User: The target is a Ferritin/DPS domain-containing protein from Flavobacterium.

Target sequence: MAVNETRFGLSKKEITSSTDNLTIILGSEMVFYVKMRNYHWNISGNSFIELHRLIEEQYKKVEFLIDEIAERISKLGGKAIGSMQEFLKNSVLEEAKTTTVGQKEMLEDLWNDHNTMAKKLREFIETIDEETSDLVTVDFLTSVLESHESMGWMLKKYLS

Starting minibinder: GLSPKTRSVVRKLRIYAETLGTVESFVREQRAAGPRANIQPMRILKYRARKLGITVDELLDELQ

In silico complex, binder last:
């Protein structure tokens, strides 16, 4: 995601560092969003009503974050990716399998993905903080990290 | 003198403040808002001050 111009006191190199990391997060969150929609449609078993609603709450939160991530890329002068192929190419998360999985496997997969996102967000926050003066993106990604930790914690309670 | 880590943070904060107005107006506004304000500039200041082991007011002093 090359950027042609400086913006907001940031160099072209700094903007590119921020937008490259944001693009990976954007692709990952889209893959996560689709996986959550899949599990919301297909989950069954004990506590179905609660889990059906919990997963919906989580993908709605992720949907909101997706919009904010894409808009941050745009504000920095980058172009947000917008095709399924681009989301998959840039994602650190894997799609749900097409095979039927049970409730426990769904919840474990979502818990693991929240952990993966939290680990990657910590890495990207540190990279952007070290390589750039883009304090706004660091602050934003810190809030995204907090969201994943909270959502993951909630799912973990069902897995203990 | 300031540690290299503190100097780097101060430089980054000056750049950020200038996107909002001037460094002087930024310092004035953040002192007036106080540490309880739930706004992005104060969140950034608190985060950085905590990592440096200083108060927000001490960090604002370094910007002036």
């Amino acid at each position: 995601m090359a950027v042609n111009e400086t913006r907001f006191g940031l160099s072209k190199k700094e903007i590119t560092s921020s937008t490259d990391n944001l693009t990976i997060i954007l692709g990952s969150e889209m893959v996560f969003y689709v996986k959550m929609r899949n599990y919301h449609w297909n989950i069954s078993g004990n506590s179905f009503i609660e889990l059906h609603r919990l997963i919906e709450e989580q993908y709605k939160k992720v949907e909101f974050l997706i919009d904010e991530i894409a808009e941050r890329i745009s504000k920095l002068g980058g172009k947000a990716i917008g095709s399924m192929q681009e989301f998959l190419k840039n994602s650190v998360l894997e799609e749900a399998k097409t095979t039927t999985v049970g409730q426990k496997e769904m919840l474990e997969d979502l818990w693991n993905d929240h952990n993966t996102m939290a680990k990657k967000l910590r890495e990207f926050i540190e990279t952007i903080d070290e390589e750039t003066s883009d304090l706004v993106t660091v602050d934003f990604l810190t809030s995204v990290l907090e969201s994943h930790e909270s959502m993951g914690w909630m799912l973990k309670k069902y897995l203990s | 003198g300031l540690s290299p880590k503190t100097r780097s943070v101060v430089r980054k904060l000056r750049i950020y403040a200038e996107t909002l107005g001037t460094v002087e107006s930024f310092v004035r506004e953040q002192r007036a808002a106080g540490p309880r304000a739930n706004i992005q500039p104060m969140r950034i200041l608190k985060y950085r001050a905590r990592k440096l082991g200083i108060t927000v007011d001490e960090l604002l002093d370094e910007l002036q």

Expert: Every structure and binding effect described here is a computational prediction, not a measurement.

User: For binding, is I15V+T19V+R43D an upgrade or a downgrade?

Expert: A predicted downgrade. In the parent, the best design so far, Ile15 and Thr19 rest against target loop residues Gly9 and Phe8, and Arg43 forms a salt bridge with target Asp139. The variant cannot be placed reliably, but its Asp43 may repel Asp139.

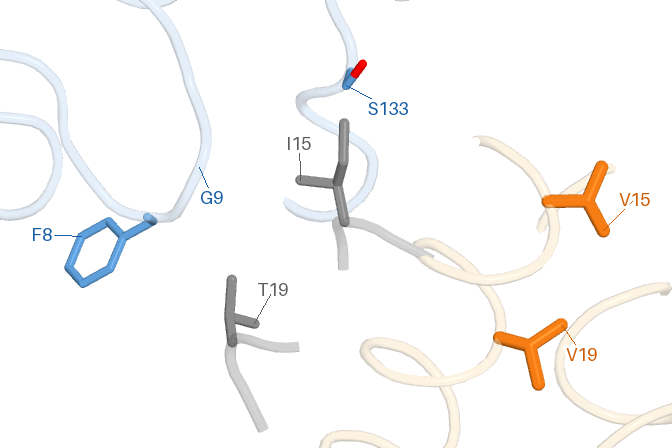
I15V+T19V on the parent's pose near target Phe8, Gly9 and Ser133, with old side chains gray, new ones orange and target residues blue. These views use one predicted model apiece and draw its polar contacts as dashes; some don't hold up in repeat predictions, and the text doesn't count them.

User: How does R7A+I15K look?

Expert: Unremarkable, with predicted binding about level, so the parent stays. In binder helix 1, Arg7 has no lasting contact to lose, while Ile15 meets target Gly9. The variant's placement is too uncertain to say what lysine does instead.

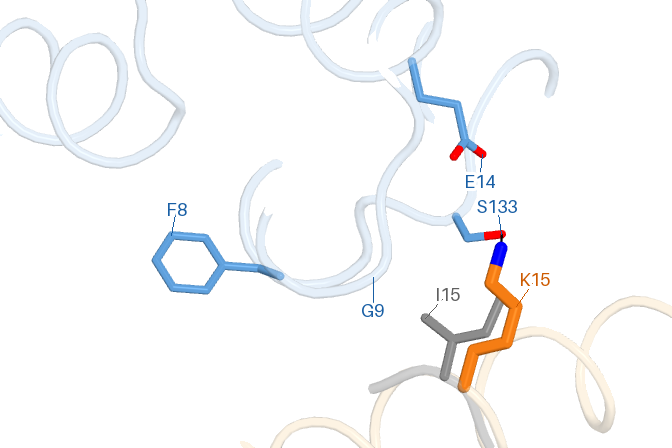
I15K with target Phe8, Gly9, Glu14 and Ser133.

User: Describe the predicted consequence of L13F+I15F+R43K.

Expert: Decline. The parent's Leu13, Ile15 and Arg43 meet target Leu135, Gly9 and Asp139, respectively. The rings may be too bulky, or lysine may pair less well than arginine, but no dependable structure settles it.

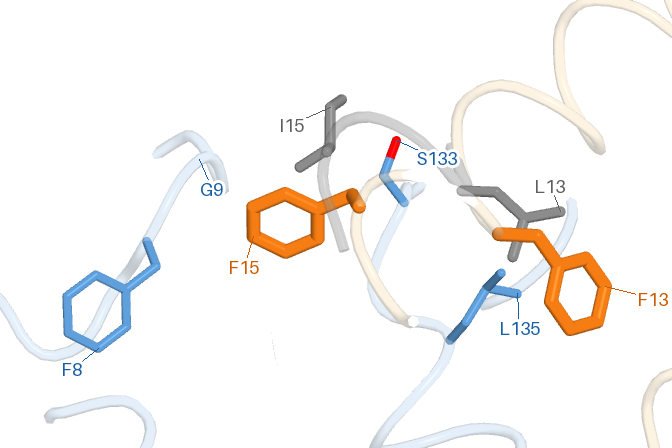
L13F+I15F with target Phe8, Gly9 and Leu135.

User: Is L13A+I44V a gain or a loss?

Expert: A loss, as modelled. Binder Leu13 and Ile44 close on target Leu135 from helices 1 and 3. The new contacts are uncertain, but shortening both plausibly leaves that hydrophobic side chain poorly covered.

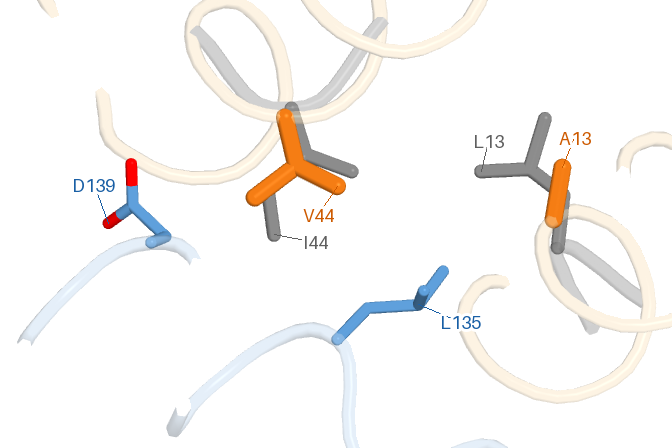
L13A+I44V on the parent's pose, with target Leu135 and Asp139.

User: What would you expect K12Y+Q40K to do to binding?

Expert: I would expect it to weaken. Binder Lys12 pairs with target Asp129 and hydrogen-bonds to the backbone there and at Thr132; binder Gln40 hydrogen-bonds to target Asp139. No clear binding mode emerges, though losing Lys12's charge may contribute.

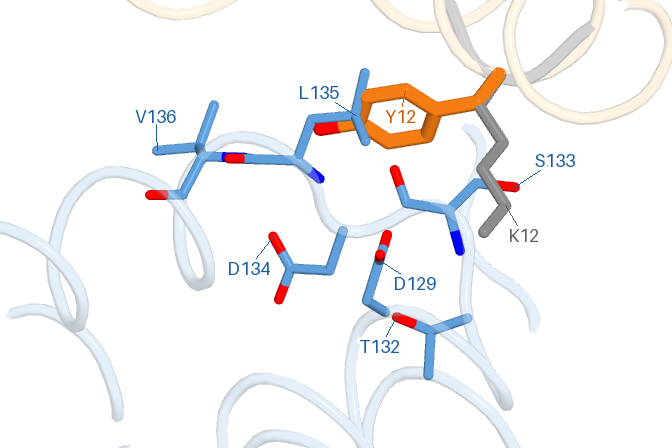
K12Y on the parent's pose, with target Asp129, Thr132 and Leu135.

User: Is L13V+R43Y+I44W an upgrade or a downgrade?

Expert: A computed downgrade. This step resizes two hydrophobic side chains against target Leu135 and removes the positive charge facing target Asp139. Either could hurt, and the resulting geometry is unresolved.

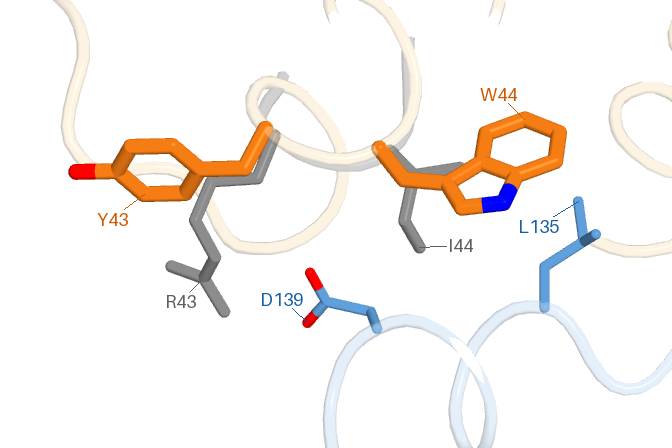
R43Y+I44W on the parent's pose, with target Leu135 and Asp139.

User: How does K12L+Q40N+R48N look?

Expert: Poor; predicted binding deteriorates. Binder Lys12 and Arg48 both form salt bridges with target Asp129, which neutral replacements cannot do. Asparagine at 40 may also fall short of target Asp139, though the variant has no trustworthy placement.

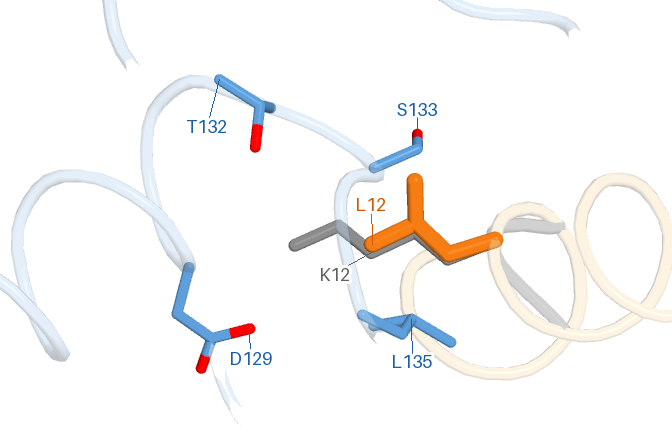
K12L on the parent's pose, with target Asp129, Ser133 and Leu135.

User: Give me a verdict on the predicted effect of K12R+I44P+R48Y.

Expert: Decline. Binder Ile44 lies against target Leu135 and Asp139, and proline there probably distorts helix 3. Tyrosine also removes a charge beside target Asp129. Without a settled structure, neither can be singled out.

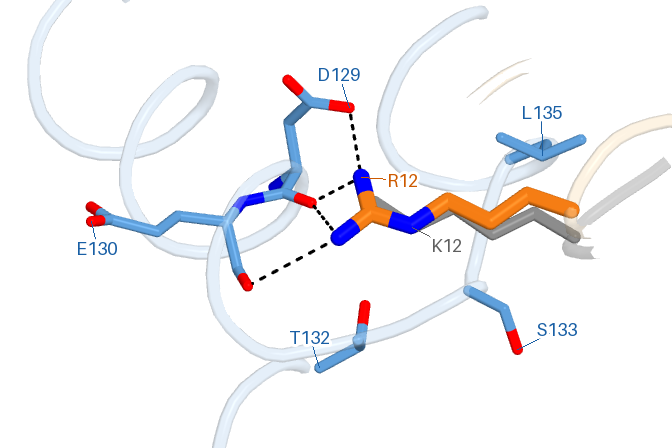
K12R with target Asp129, Thr132, Ser133 and Leu135.

User: Is R7A+Y47F+R48Q a gain or a loss?

Expert: A large predicted gain, and this variant becomes the parent. In binder helix 3, Tyr47 only grazes target Ile125 and Val138, whereas Phe47 settles against both; shedding the hydroxyl plausibly suits this nonpolar patch. Binder Gln48 replaces the salt bridge to target Asp129 with a hydrogen bond, and binder Lys12 loses its bridge too. Position 7 stays out of contact. The mutations arrive together, so they share the credit.

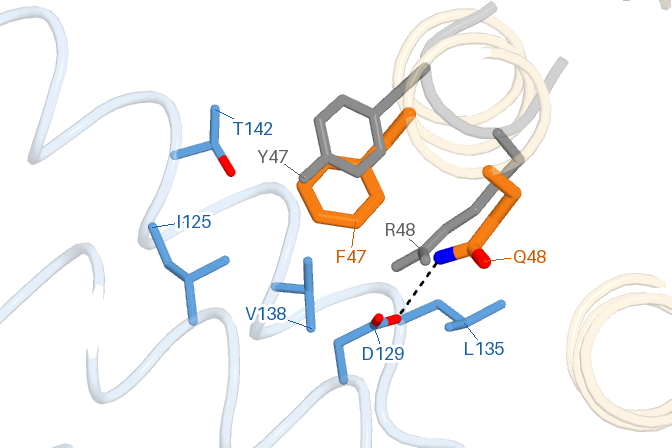
Y47F+R48Q with target Ile125, Asp129 and Val138.

User: What should T19A+Q40V+F47R do to binding?

Expert: Weaken it greatly, by prediction. Binder Ala19 still meets target Phe8, but Val40 gives up glutamine's contact with target Val136 and hydrogen bond to Asp139, which binder Ile44 also stops touching. Binder Arg47 keeps target Val138 and bridges to Asp129, yet loses Ile125. The new charge pair apparently cannot repay those losses.

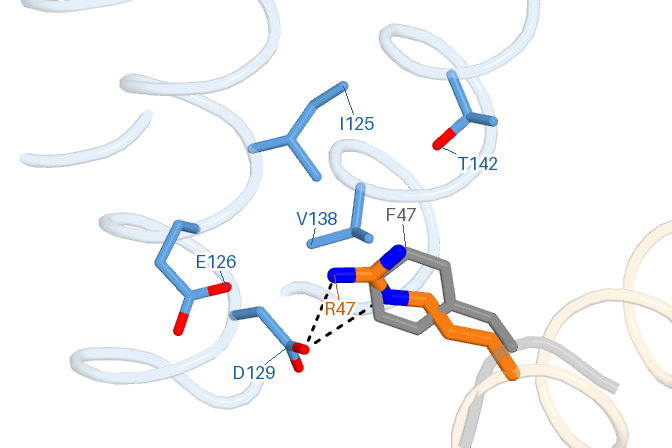
F47R with target Ile125, Asp129 and Val138.

User: Is S8N+N38D an upgrade or a downgrade?

Expert: A predicted upgrade, carried forward as the new parent. Neither binder position, 8 in helix 1 or 38 in a loop, holds a contact before or after. Binder Lys12 regains its salt bridge with target Asp129, so the benefit may be indirect; the contacts do not show how.

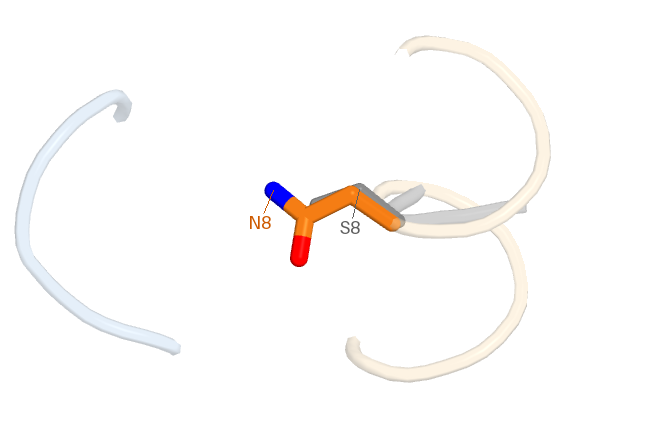
S8N, with no target residue near enough to draw.

User: How does R14K+E62L look?

Expert: Unremarkable, with computed binding essentially unchanged, so it is not kept. Both sites, in binder helices 1 and 4, remain off the interface. Binder Phe47 loses a contact with target Asp129, apparently at little cost.

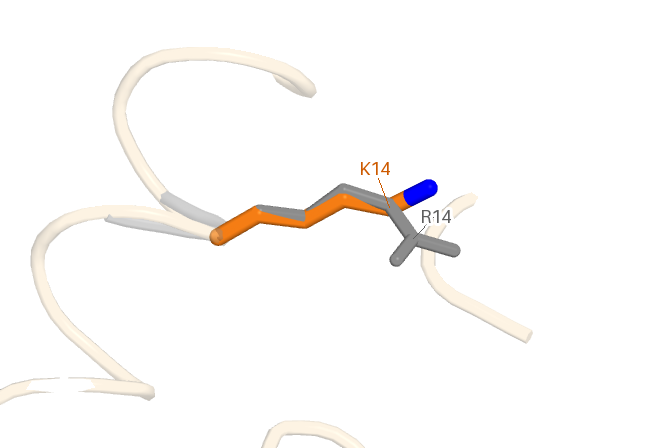
R14K, with no target residue within drawing range.

User: What is the predicted consequence of R14K+I15K?

Expert: Negligible. Binder position 14 stays unengaged. Where Ile15 simply leans on target Gly9, Lys15 hydrogen-bonds to its backbone, pairs with target Glu14 and touches Ser133. The cost of taking these polar groups out of water may cancel the benefit. The parent stands.

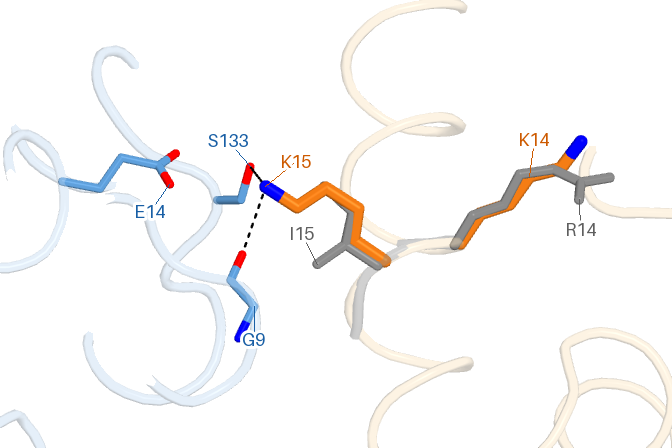
R14K+I15K with target Gly9, Glu14 and Ser133.

User: Is R43Y+K51I a gain or a loss?

Expert: A heavy predicted loss. In the parent's helix 3, Arg43 pairs with target Asp139 and Lys51 with target Asp129. The variant finds no convincing fit, plausibly because both charges disappear at once.

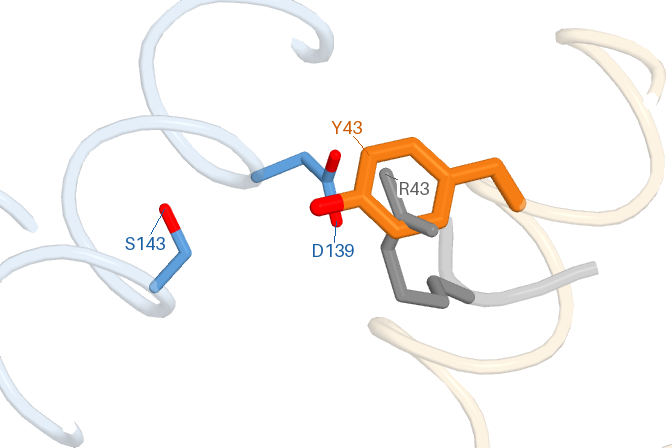
R43Y with target Asp139 and Ser143.

User: What would you expect I15K+R36E+I39E to do?

Expert: Next to nothing, as modelled, so the parent remains. Binder Lys15 again adds bonds to target Glu14 and the Gly9 backbone. Binder loop positions 36 and 39 make no stable contact either way, which may explain why glutamates are tolerated.

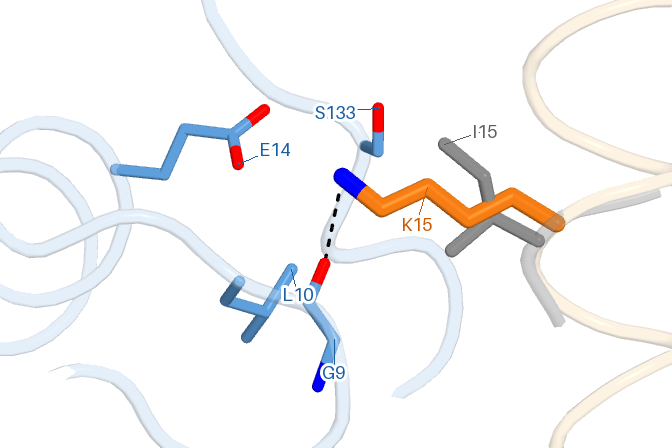
I15K with target Gly9, Leu10, Glu14 and Ser133.

User: Is K12F+L13M+Q48K an upgrade or a downgrade?

Expert: A steep predicted downgrade. The parent holds target Asp129 through Lys12 and Gln48, and target Leu135 through Lys12 and Leu13. Phenylalanine cannot supply lysine's polar bonds, and a lysine at 48 seemingly does not compensate, although the new arrangement is uncertain.

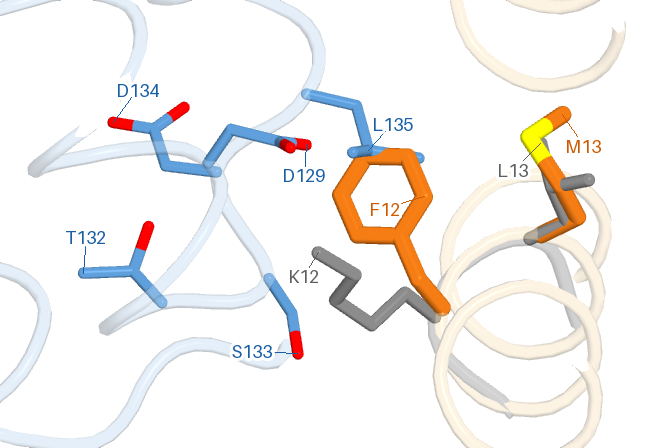
K12F+L13M on the parent's pose, with target Asp129, Ser133 and Leu135.

User: How does I15K+R28A look?

Expert: Much like the parent in predicted binding, and it is not adopted. Binder Lys15 once more trades simple packing for bonds to target Gly9 and Glu14, while position 28, in binder helix 2, has no steady partner before or after.

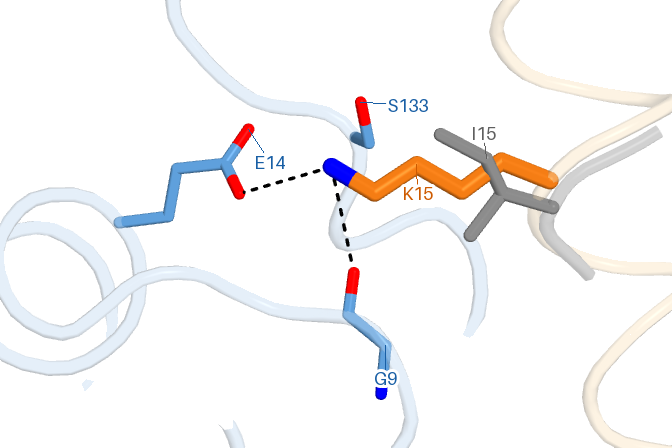
I15K with target Gly9, Glu14 and Ser133.

User: Sum up the predicted effect of L13A+R43D+Q48N.

Expert: Sharp decline. This step trims the leucine on target Leu135, reverses the charge facing target Asp139 and shortens the hydrogen-bond partner of target Asp129. All three may matter; the modelled complex is too doubtful to apportion blame.

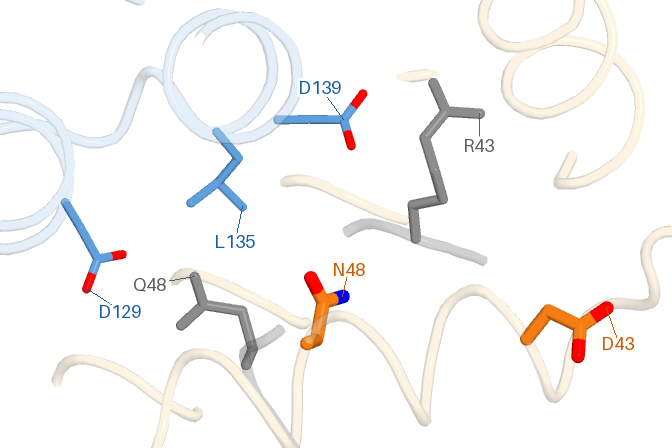
R43D+Q48N on the parent's pose, with target Asp129, Leu135 and Asp139.

User: Is Q40Y+R43H a gain or a loss?

Expert: A large computed loss. Binder Gln40 and Arg43 both grip target Asp139. Bulky tyrosine and shorter, mostly neutral histidine probably cannot reproduce that grip, though their positions cannot be assigned reliably.

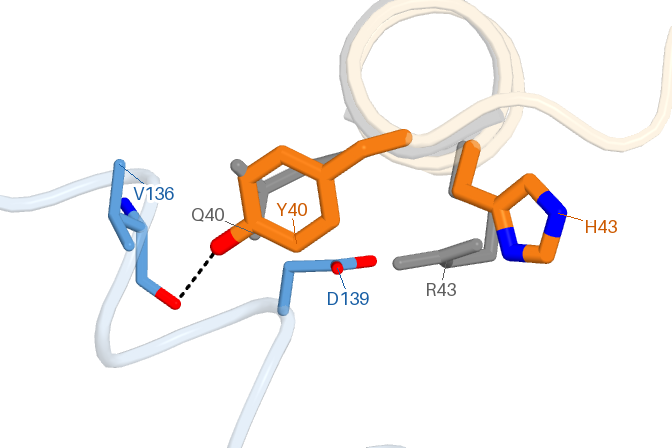
Q40Y+R43H with target Val136 and Asp139.

User: Which design is best overall?

Expert: The one carrying R7A+S8N+N38D+Y47F+R48Q, which has a confidently modelled interface and is predicted to bind far better than the start.

Final sequence: GLSPKTANVVRKLRIYAETLGTVESFVREQRAAGPRADIQPMRILKFQARKLGITVDELLDELQ

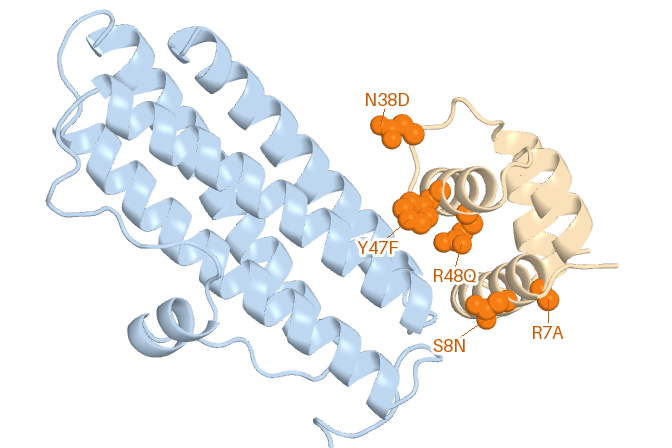
The final complex, with the target pale blue, the binder pale orange and side chains that differ from the start as orange spheres.

User: What does this target want from a binder?

Expert: The predictions favor a hydrophobic center flanked by partners for two aspartates. Binder Leu13 and Ile44 supply medium-sized aliphatic side chains for target Leu135, binder Tyr16 covers target Val136, and binder Phe47 offers a nonpolar ring to target Ile125 and Val138. Each aspartate receives positive charge plus a neutral hydrogen-bond donor: binder Lys12, Lys51 and Gln48 for target Asp129, and binder Arg43 and Gln40 for target Asp139.

They disfavor removing or reversing those charges, replacing Gln40, resizing positions 13 and 44, or putting proline in helix 3, although each lesson rests on combined mutations. Binder position 15 accepts isoleucine or lysine, but lysine's extra polar contacts bring no predicted advantage.